# Shaping a minibinder against a Lactobacillaceae dehydratase

The site on this 3-hydroxyacyl-[acyl-carrier-protein] dehydratase from Lactobacillaceae poses a mixed chemical problem. Prolines, aromatic rings and aliphatic side chains lie among charged residues and backbone groups, so a binder must cover nonpolar surface without stranding polar atoms. All structures and binding outcomes here were computed, and none was tested by experiment.

Target sequence: MTELKIDEIQKIIPHRYPMLLIDRVIDLVPGKKAEAIHCVSFSEAFVQASSDTDPVFPSPLIVEAMAQTGAVALLKTPDFAGKTAYFGGIQKAVFKGQARPGDQLLLKTELTKIRRNIGVGQGVALVNNQVIAEAELTFMIG

Starting binder: GKKKKKAEKIRKQMKRAAKALEKAMKKRKLTKEQLKAHKGSLKVLKELAQPLDENGEIKNVRFKYFQ

This is the structural model for those sequences.
Amino acid sequence: MTELKIDEIQKIIPHRYPMLLIDRVIDLVPGKKAEAIHCVSFSEAFVQASSDTDPVFPSPLIVEAMAQTGAVALLKTPDFAGKTAYFGGIQKAVFKGQARPGDQLLLKTELTKIRRNIGVGQGVALVNNQVIAEAELTFMIG
Amino acid sequence: GKKKKKAEKIRKQMKRAAKALEKAMKKRKLTKEQLKAHKGSLKVLKELAQPLDENGEIKNVRFKYFQ
């Protein structure tokens, strides 16, 4: 079981504030899957901008967080040393709930297919052990 | 219906989030690679702001590299 802190994550993926949406990787199986955490804060500009009356972590950004989680798993594959992964597309996304300031998002992305410079993954996001979003994602490695 | 209203909510969330993110990114001294990753993600996430299909779901790009 491999854990990564934020300084280690920043050595793997190019994302930085305000687009870096994973705080910690708590489980990593290179080339197969990763699990990451995002702690939702009212201090985040996109949370403050999300609503005048009920600030939330915007649901589309949950999908981005799943993608960053998958990119970590993908880029820890030895074949991709020195490369990076870009979010390539969304095949499907389903939103079942919302995350709010004070919530901890648990992001799980499993890589289901890797061929040449293309990866495919399945992502889920949970709050309090309840699935609030699911997505099928594609990655471009370059 | 409720599916259409939910999709409008997601679309509004994405528009607001993108504006906030783009504004914050302009104040950052980011490398070319970092900017490419951020802009690429925003382009893909805009697909979630598209109108719903007849079943009320958001289905966007299908990658053909694994066919």

The 67-residue binder presented two helices, followed by two short strands. Each variant was compared with the baseline, the best design up to that point. Changed residues always belong to the binder, and the partners they contact to the target.

## The two helices and their flanks

The first variant had asparagine in place of His38 and alanine in place of Leu45, both in the second helix, and predicted binding was greatly improved. Asn38 gave up packing on the target's His15 and Arg16 but kept the Arg16 backbone hydrogen bond and the Met19 contact. Ala45 met Pro60 and Leu61, whereas leucine had met Val63, Glu64 and Phe87. Smaller side chains may have let the helix seat better, though neither was tested alone. This became the baseline.

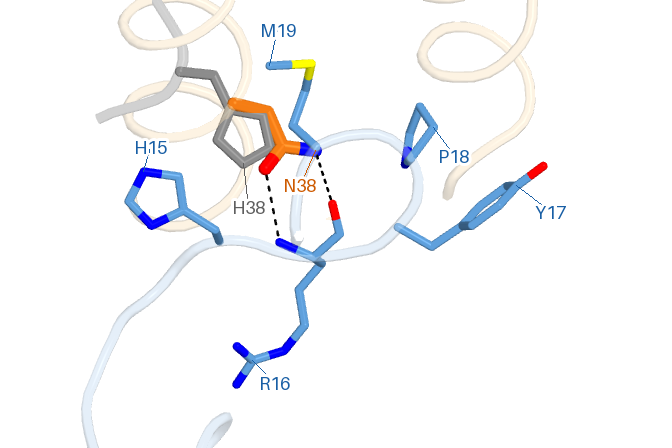
Asparagine (orange) in place of His38 (gray), beside target residues His15 to Met19 (blue). Here and below, any dashes link polar atoms that lie close in one sampled model; the text follows the consensus of the predictions, so the two can differ.

With alanine in place of Arg28 and Val44, methionine in place of Ala37 and leucine in place of Val61, predicted binding was essentially unchanged. Met37 reached the target's Thr84 and Tyr86, Leu61 added packing on Ile90, and Ala44 still touched Phe87, but Ala28 lost the hydrogen bond to the Tyr17 backbone. Gains and losses may have cancelled, and the baseline stood.

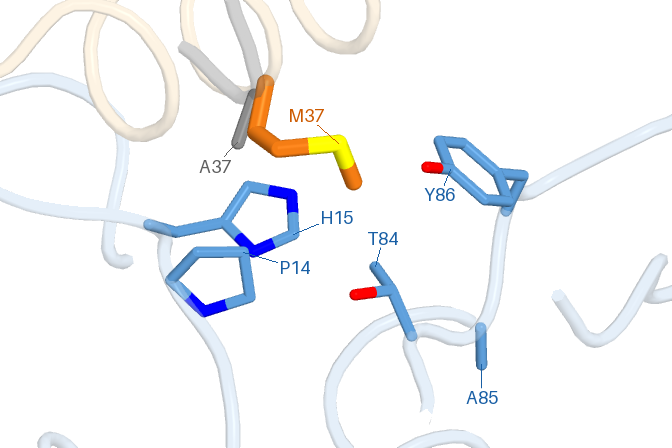
Methionine in place of Ala37, with target Pro14, His15, Thr84 and Tyr86.

Leucine in place of Met25 and phenylalanine in place of Tyr65 left the modelled interaction much as before, and neither was kept. Leu25 preserved the first helix's contact with the target's Pro18, while either ring at 65 remained peripheral.

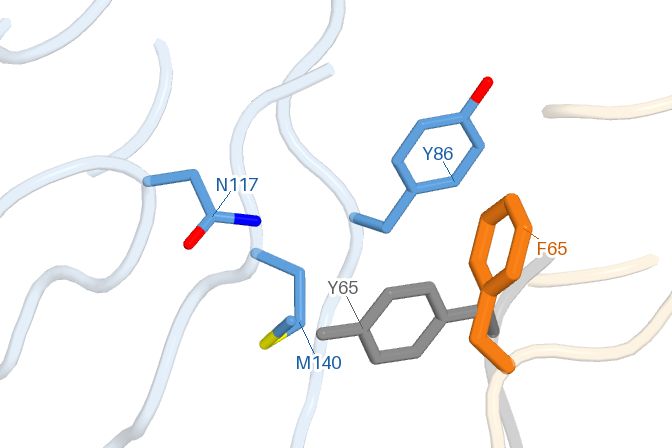
Phenylalanine in place of Tyr65, with target Tyr86, Asn117 and Met140.

A variant with leucine in place of Ala20, tyrosine in place of Asn38 and Val61, and phenylalanine in place of Leu48 had sharply reduced predicted binding. It could not be docked reliably. All the original residues had touched the target and all the replacements were larger, so crowding was plausible.

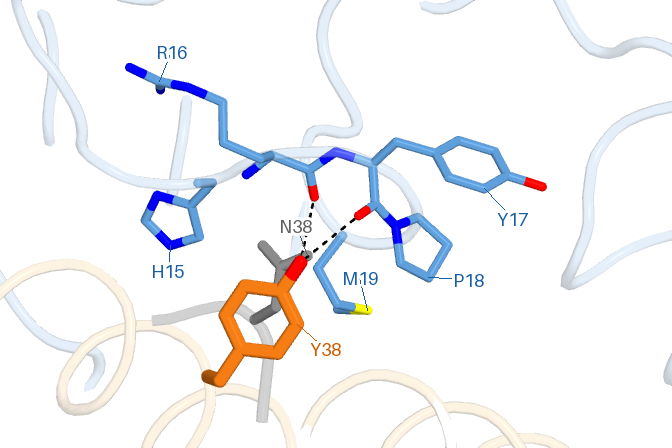
Tyrosine in place of Asn38, with target His15 to Met19.

Glutamate in place of Ala17, with isoleucine in place of Leu42, made the modelled interaction much weaker. Ile42 still met the target's Met19, but Glu17 left Phe46 and Pro58 for Ala49, and the start of the first helix lost contacts with Pro60 and Phe95. A carboxylate probably suited alanine's nonpolar niche poorly.

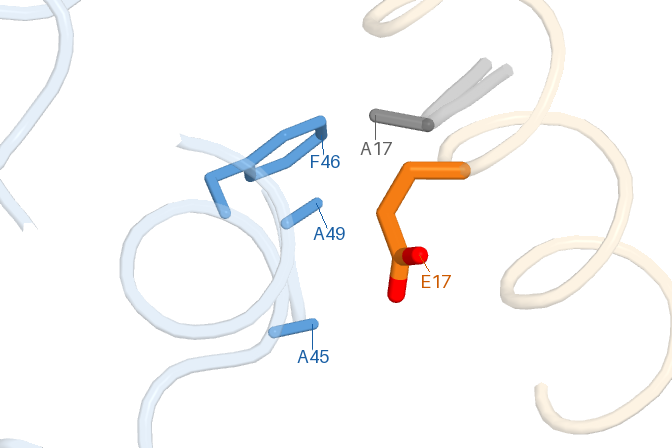
Glutamate in place of Ala17, with target Ala45, Phe46 and Ala49, the old binder overlaid on the new pose.

## The strands and the helical core

Isoleucine in place of Val44 and glutamate in place of Ile58 made little difference to predicted binding, and were set aside. Ile44 retained the target's Phe87. In the first strand, Glu58 traded packing on Ala93 and Phe95, and the Ala93 backbone bond, for contact with Val94. The contacts did not explain why these losses were tolerated.

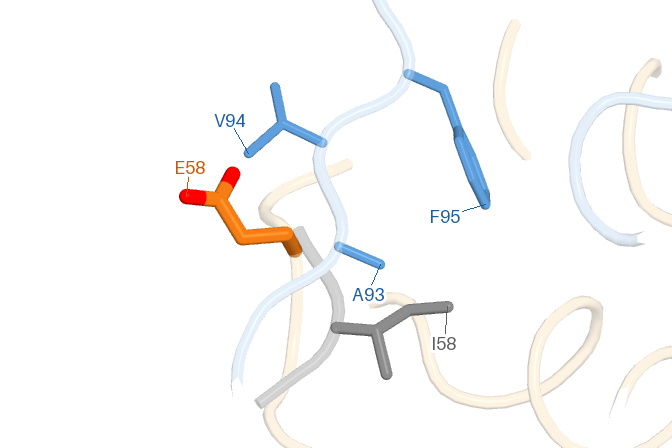
Glutamate in place of Ile58, with target Ala93, Val94 and Phe95.

The next variant had valine in place of Ala17 and Ile58, proline in place of Ala24 and glutamine in place of Leu42. Predicted binding fell steeply, and no dependable pose emerged. Proline may have disrupted the first helix beside the target's Pro18, and glutamine put a polar group where leucine had covered Met19, but the cause remained unresolved.

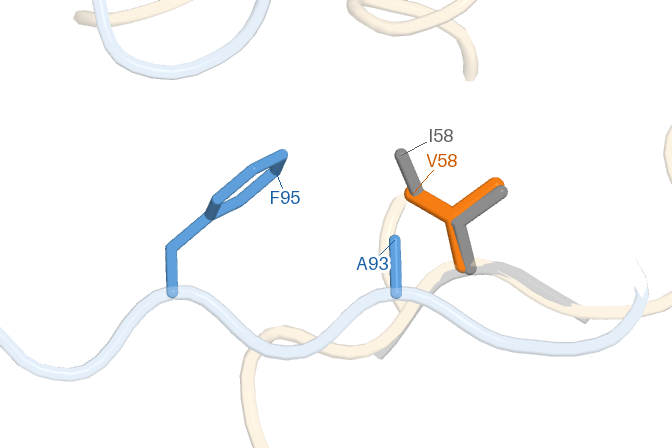
Valine in place of Ile58, with target Ala93 and Phe95.

Serine in place of Ala17, isoleucine in place of Leu30, glutamine in place of Glu33 and glycine in place of Ala49 reduced predicted binding. Ser17 bonded to the target's Phe46 backbone but lost Pro58, and Gln33 bonded to Thr84. Ile30 still met Arg16, and position 49 still only grazed Pro60. The new hydrogen bonds may not have repaid lost packing or a helix loosened by glycine.

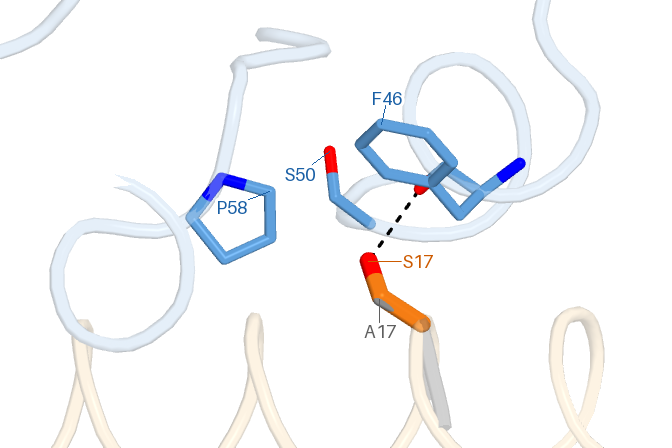
Serine in place of Ala17, with target Phe46, Ser50 and Pro58.

With tryptophan in place of Leu21 and tyrosine in place of Asn38, the modelled interaction became far weaker. Trp21 lost the target's Pro18 and reached Glu64, while Tyr38 kept the Arg16 backbone bond and added His15. The binder shifted and its first helix shed contacts with Pro60 and Phe95, suggesting that the rings together were too bulky.

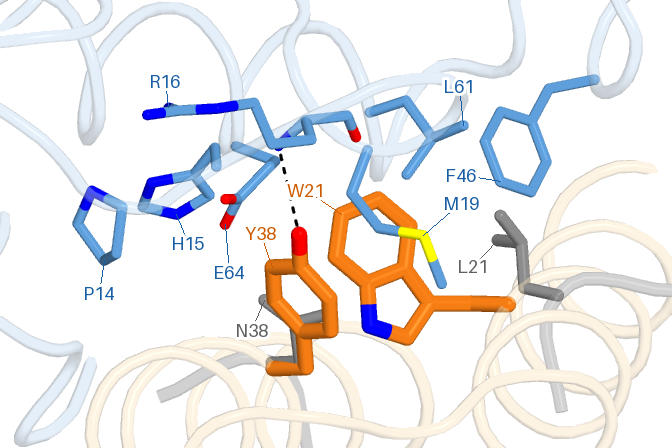
Tryptophan in place of Leu21 and tyrosine in place of Asn38, with target His15, Met19, Phe46 and Leu61, the old binder overlaid on the new pose.

## The binder's ends and the central patch

Predicted binding held steady with histidine in place of Lys6 and arginine in place of Phe66, so the baseline remained. His6 lost the hydrogen bond to the target's Phe95 backbone, while Arg66 lay against Tyr86 as phenylalanine had. Both ends seemed tolerant.

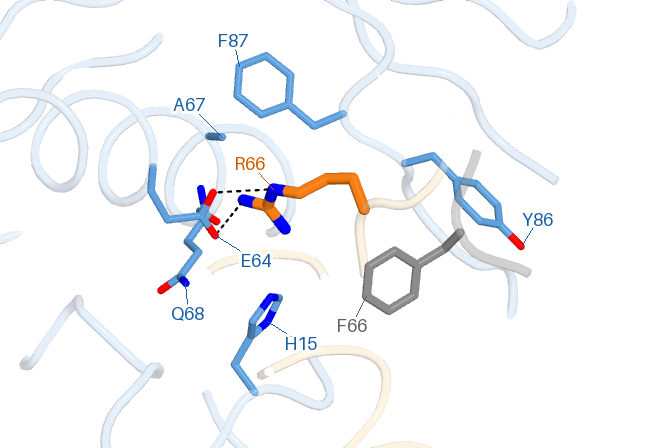
Arginine in place of Phe66, with target Tyr86 and Phe87, the old binder overlaid on the new pose.

Alanine in place of Asn38, phenylalanine in place of Leu42, and lysine in place of Leu48 and Tyr65 greatly reduced predicted binding. Ala38 lost the bond to the target's Arg16 backbone, Phe42 scarcely reached Met19, and Lys48 brought a charge among nonpolar Val63, Phe87 and Ile90. Any of these could have been costly. Position 65 still had no lasting partner.

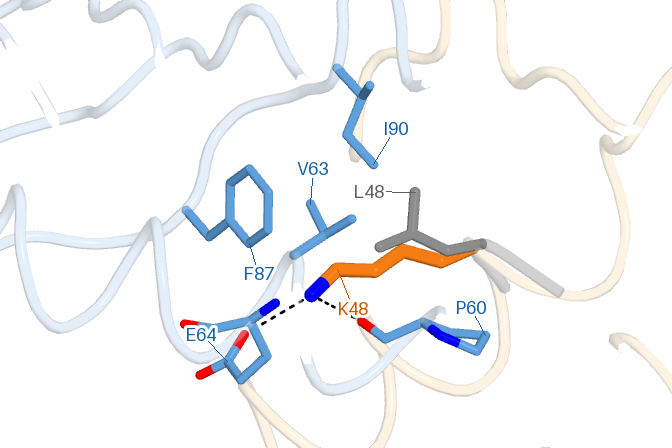
Lysine in place of Leu48, with target Val63, Phe87 and Ile90.

Isoleucine in place of Met25, methionine in place of Ala37, valine in place of Ile58 and phenylalanine in place of Tyr65 strengthened the modelled interaction. Ile25 added the target's Met19 to Pro18, and Met37 extended beyond Pro14 and His15 to Thr84 and Tyr86. Val58 moved its packing to Ile90 while keeping the Ala93 backbone bond, and Phe65 made no stable contact. The binder's Gly56 also gained a backbone bond with Phe95. Broader coverage probably helped, although Met37 and Phe65 had each appeared in neutral variants. All four changes entered the new baseline.

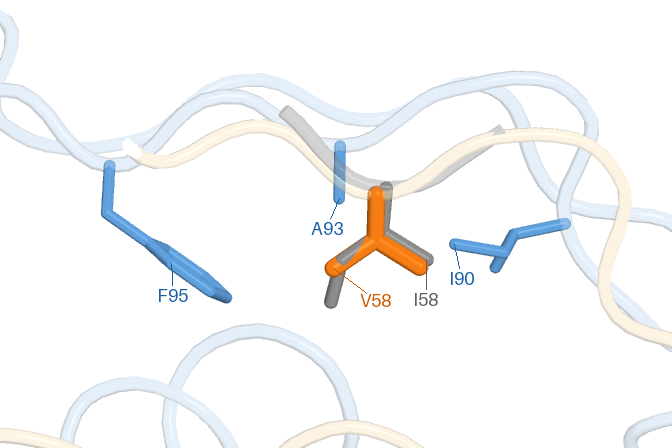
Valine in place of Ile58, with target Ile90, Ala93 and Phe95.

Next came alanine in place of Lys12, leucine in place of Met14, phenylalanine in place of Ile25 and isoleucine in place of Leu42, and predicted binding dropped markedly. Position 12 had been marginal, and Leu14 and Ile42 kept their partners. However, Phe25 lost the target's Met19, and the first helix lost contacts with Phe95. Side-chain shape may have mattered even where nonpolar character was conserved.

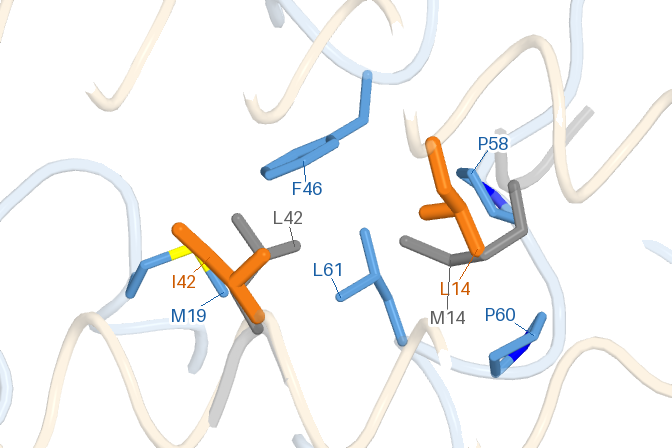
Leucine in place of Met14 and isoleucine in place of Leu42, with target Met19, Pro58, Pro60 and Leu61.

The modelled interaction was much weaker with phenylalanine in place of Met14 and Asn38, asparagine in place of Ala45 and tyrosine in place of Gly56. Phe14 kept its partners and Tyr56 added packing on the target's Phe95, but Phe38 lacked the Arg16 backbone bond. Asn45 exchanged packing on Leu61 for a bond to its backbone. Enlarging positions 38 and 45 may have undone their earlier fit.

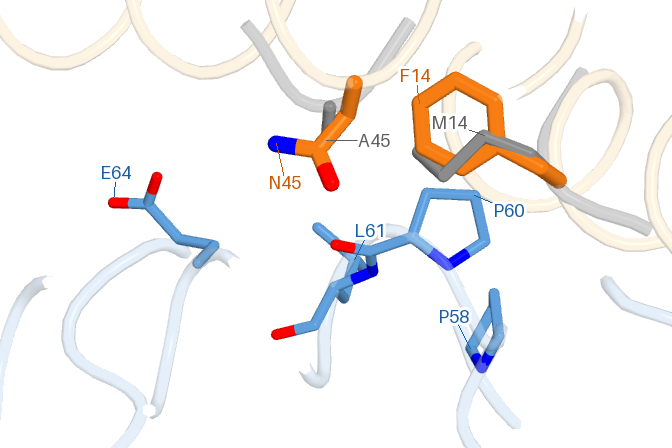
Phenylalanine in place of Met14 and asparagine in place of Ala45, with target Pro58, Pro60 and Leu61.

## Around the target's strand edge and Glu64

Leucine in place of Met37 and tyrosine in place of Val61 lowered predicted binding. Leu37 retained methionine's partners. Tyr61, in the second strand, kept its backbone bond to the target's Ile90 but no longer packed against it, and the neighbouring strand lost contacts with Ile90 and Lys92. This suggested a disturbed fit along the strands.

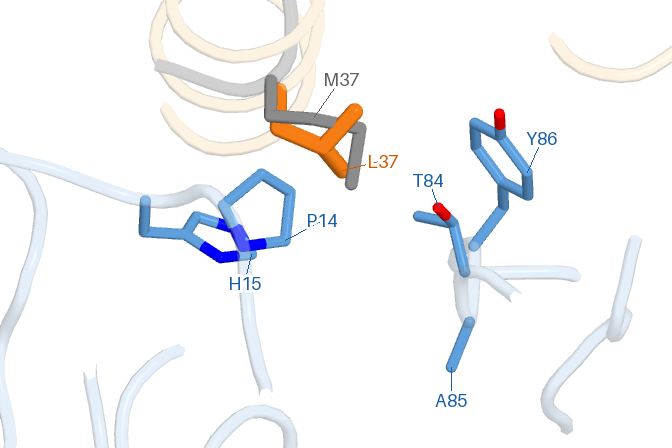
Leucine in place of Met37, with target Pro14, His15, Thr84 and Tyr86.

With glutamate in place of Gln34, asparagine in place of Ser41, methionine in place of Leu52 and glycine in place of Val61, predicted binding was severely reduced. No trustworthy pose was found. Serine's hydrogen bonds to the target's His15 and Glu64 may have required its small size, and glycine could have loosened the strand.

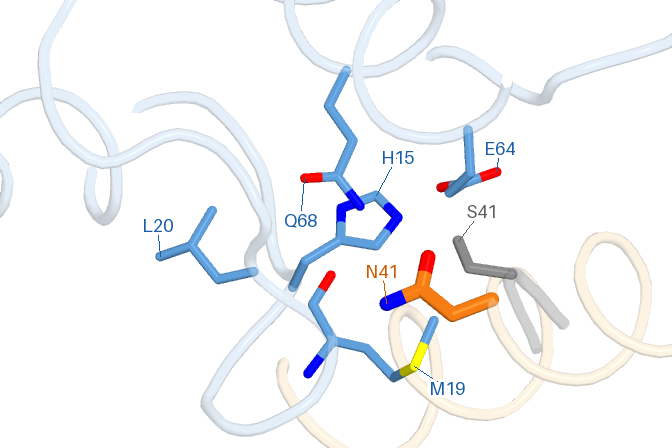
Asparagine in place of Ser41, with target His15 and Glu64, the variant overlaid on the earlier pose.

Isoleucine in place of Ala17 and glutamine in place of Phe63 weakened the modelled interaction. Ile17 lost the target's Phe46 and met Ala49 and Ser50. Gln63 only brushed the strand, forfeiting phenylalanine's packing from Phe87 to Ile90 and its Gly88 backbone bond. A flat ring probably suited that glycine-rich surface better.

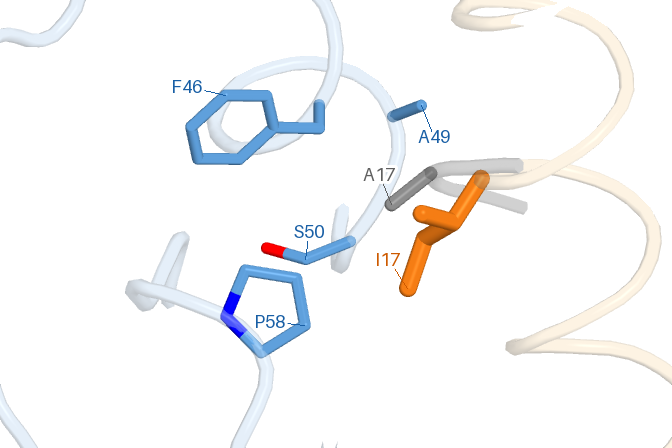
Isoleucine in place of Ala17, with target Phe46, Ala49, Ser50 and Pro58.

Predicted binding was reduced by methionine in place of Leu42 together with tyrosine in place of Lys59. Met42 added the target's Phe46 to Met19, and Tyr59 still lay against Lys92. The binder's Gln13 lost its hydrogen bond to Gln98, but the contacts offered no clear explanation.

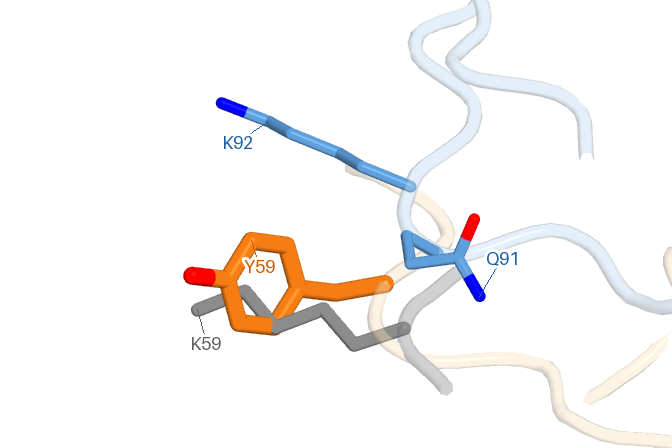
Tyrosine in place of Lys59, with target Gln91 and Lys92.

## What the target asks of a binder

The best design carried Ile25, Met37, Asn38, Ala45, Val58 and Phe65. Its modelled interface was confident, and its predicted binding was greatly improved over the start.

Final binder: GKKKKKAEKIRKQMKRAAKALEKAIKKRKLTKEQLKMNKGSLKVAKELAQPLDENGEVKNVRFKFFQ

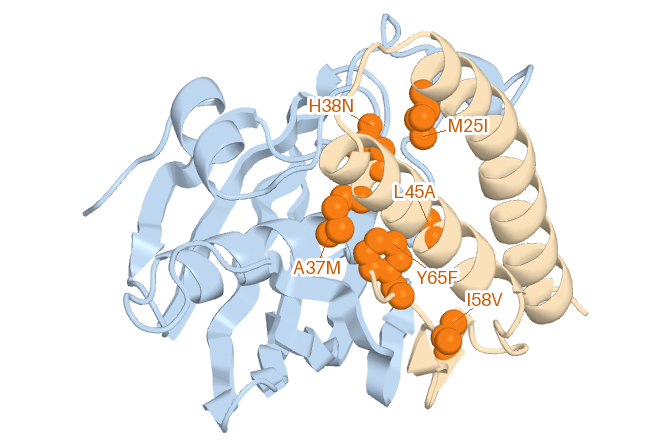
The final complex, with the target pale blue, the binder pale orange and side chains differing from the start as orange spheres.

Because changes always came in groups, preferences at single positions remained inferences. The predictions favored alanine at binder positions 17 and 45, against the target's Phe46, Pro58, Pro60 and Leu61. Around these they favored well-fitted nonpolar side chains: Met14, Leu21, Ile25 and Leu42 over the surface from the target's Pro18 and Met19 to Leu61, Leu48 against Val63 and Ile90, and Met37 reaching Tyr86.

The favored polar anchors were compact, with Asn38 bonding to the target's Arg16 backbone and Ser41 to His15 and Glu64. The binder's strands paired with the target's backbone between Gly88 and Phe95, with Val58, Val61 and Phe63 supplying packing.

The predictions disfavored combinations that put aromatic bulk at binder positions 21, 38 or 61, charge at 17 or 48, or proline or glycine within the helices, as well as every variant that replaced Ala17 or Leu42. Close fit appeared to matter more than added contacts.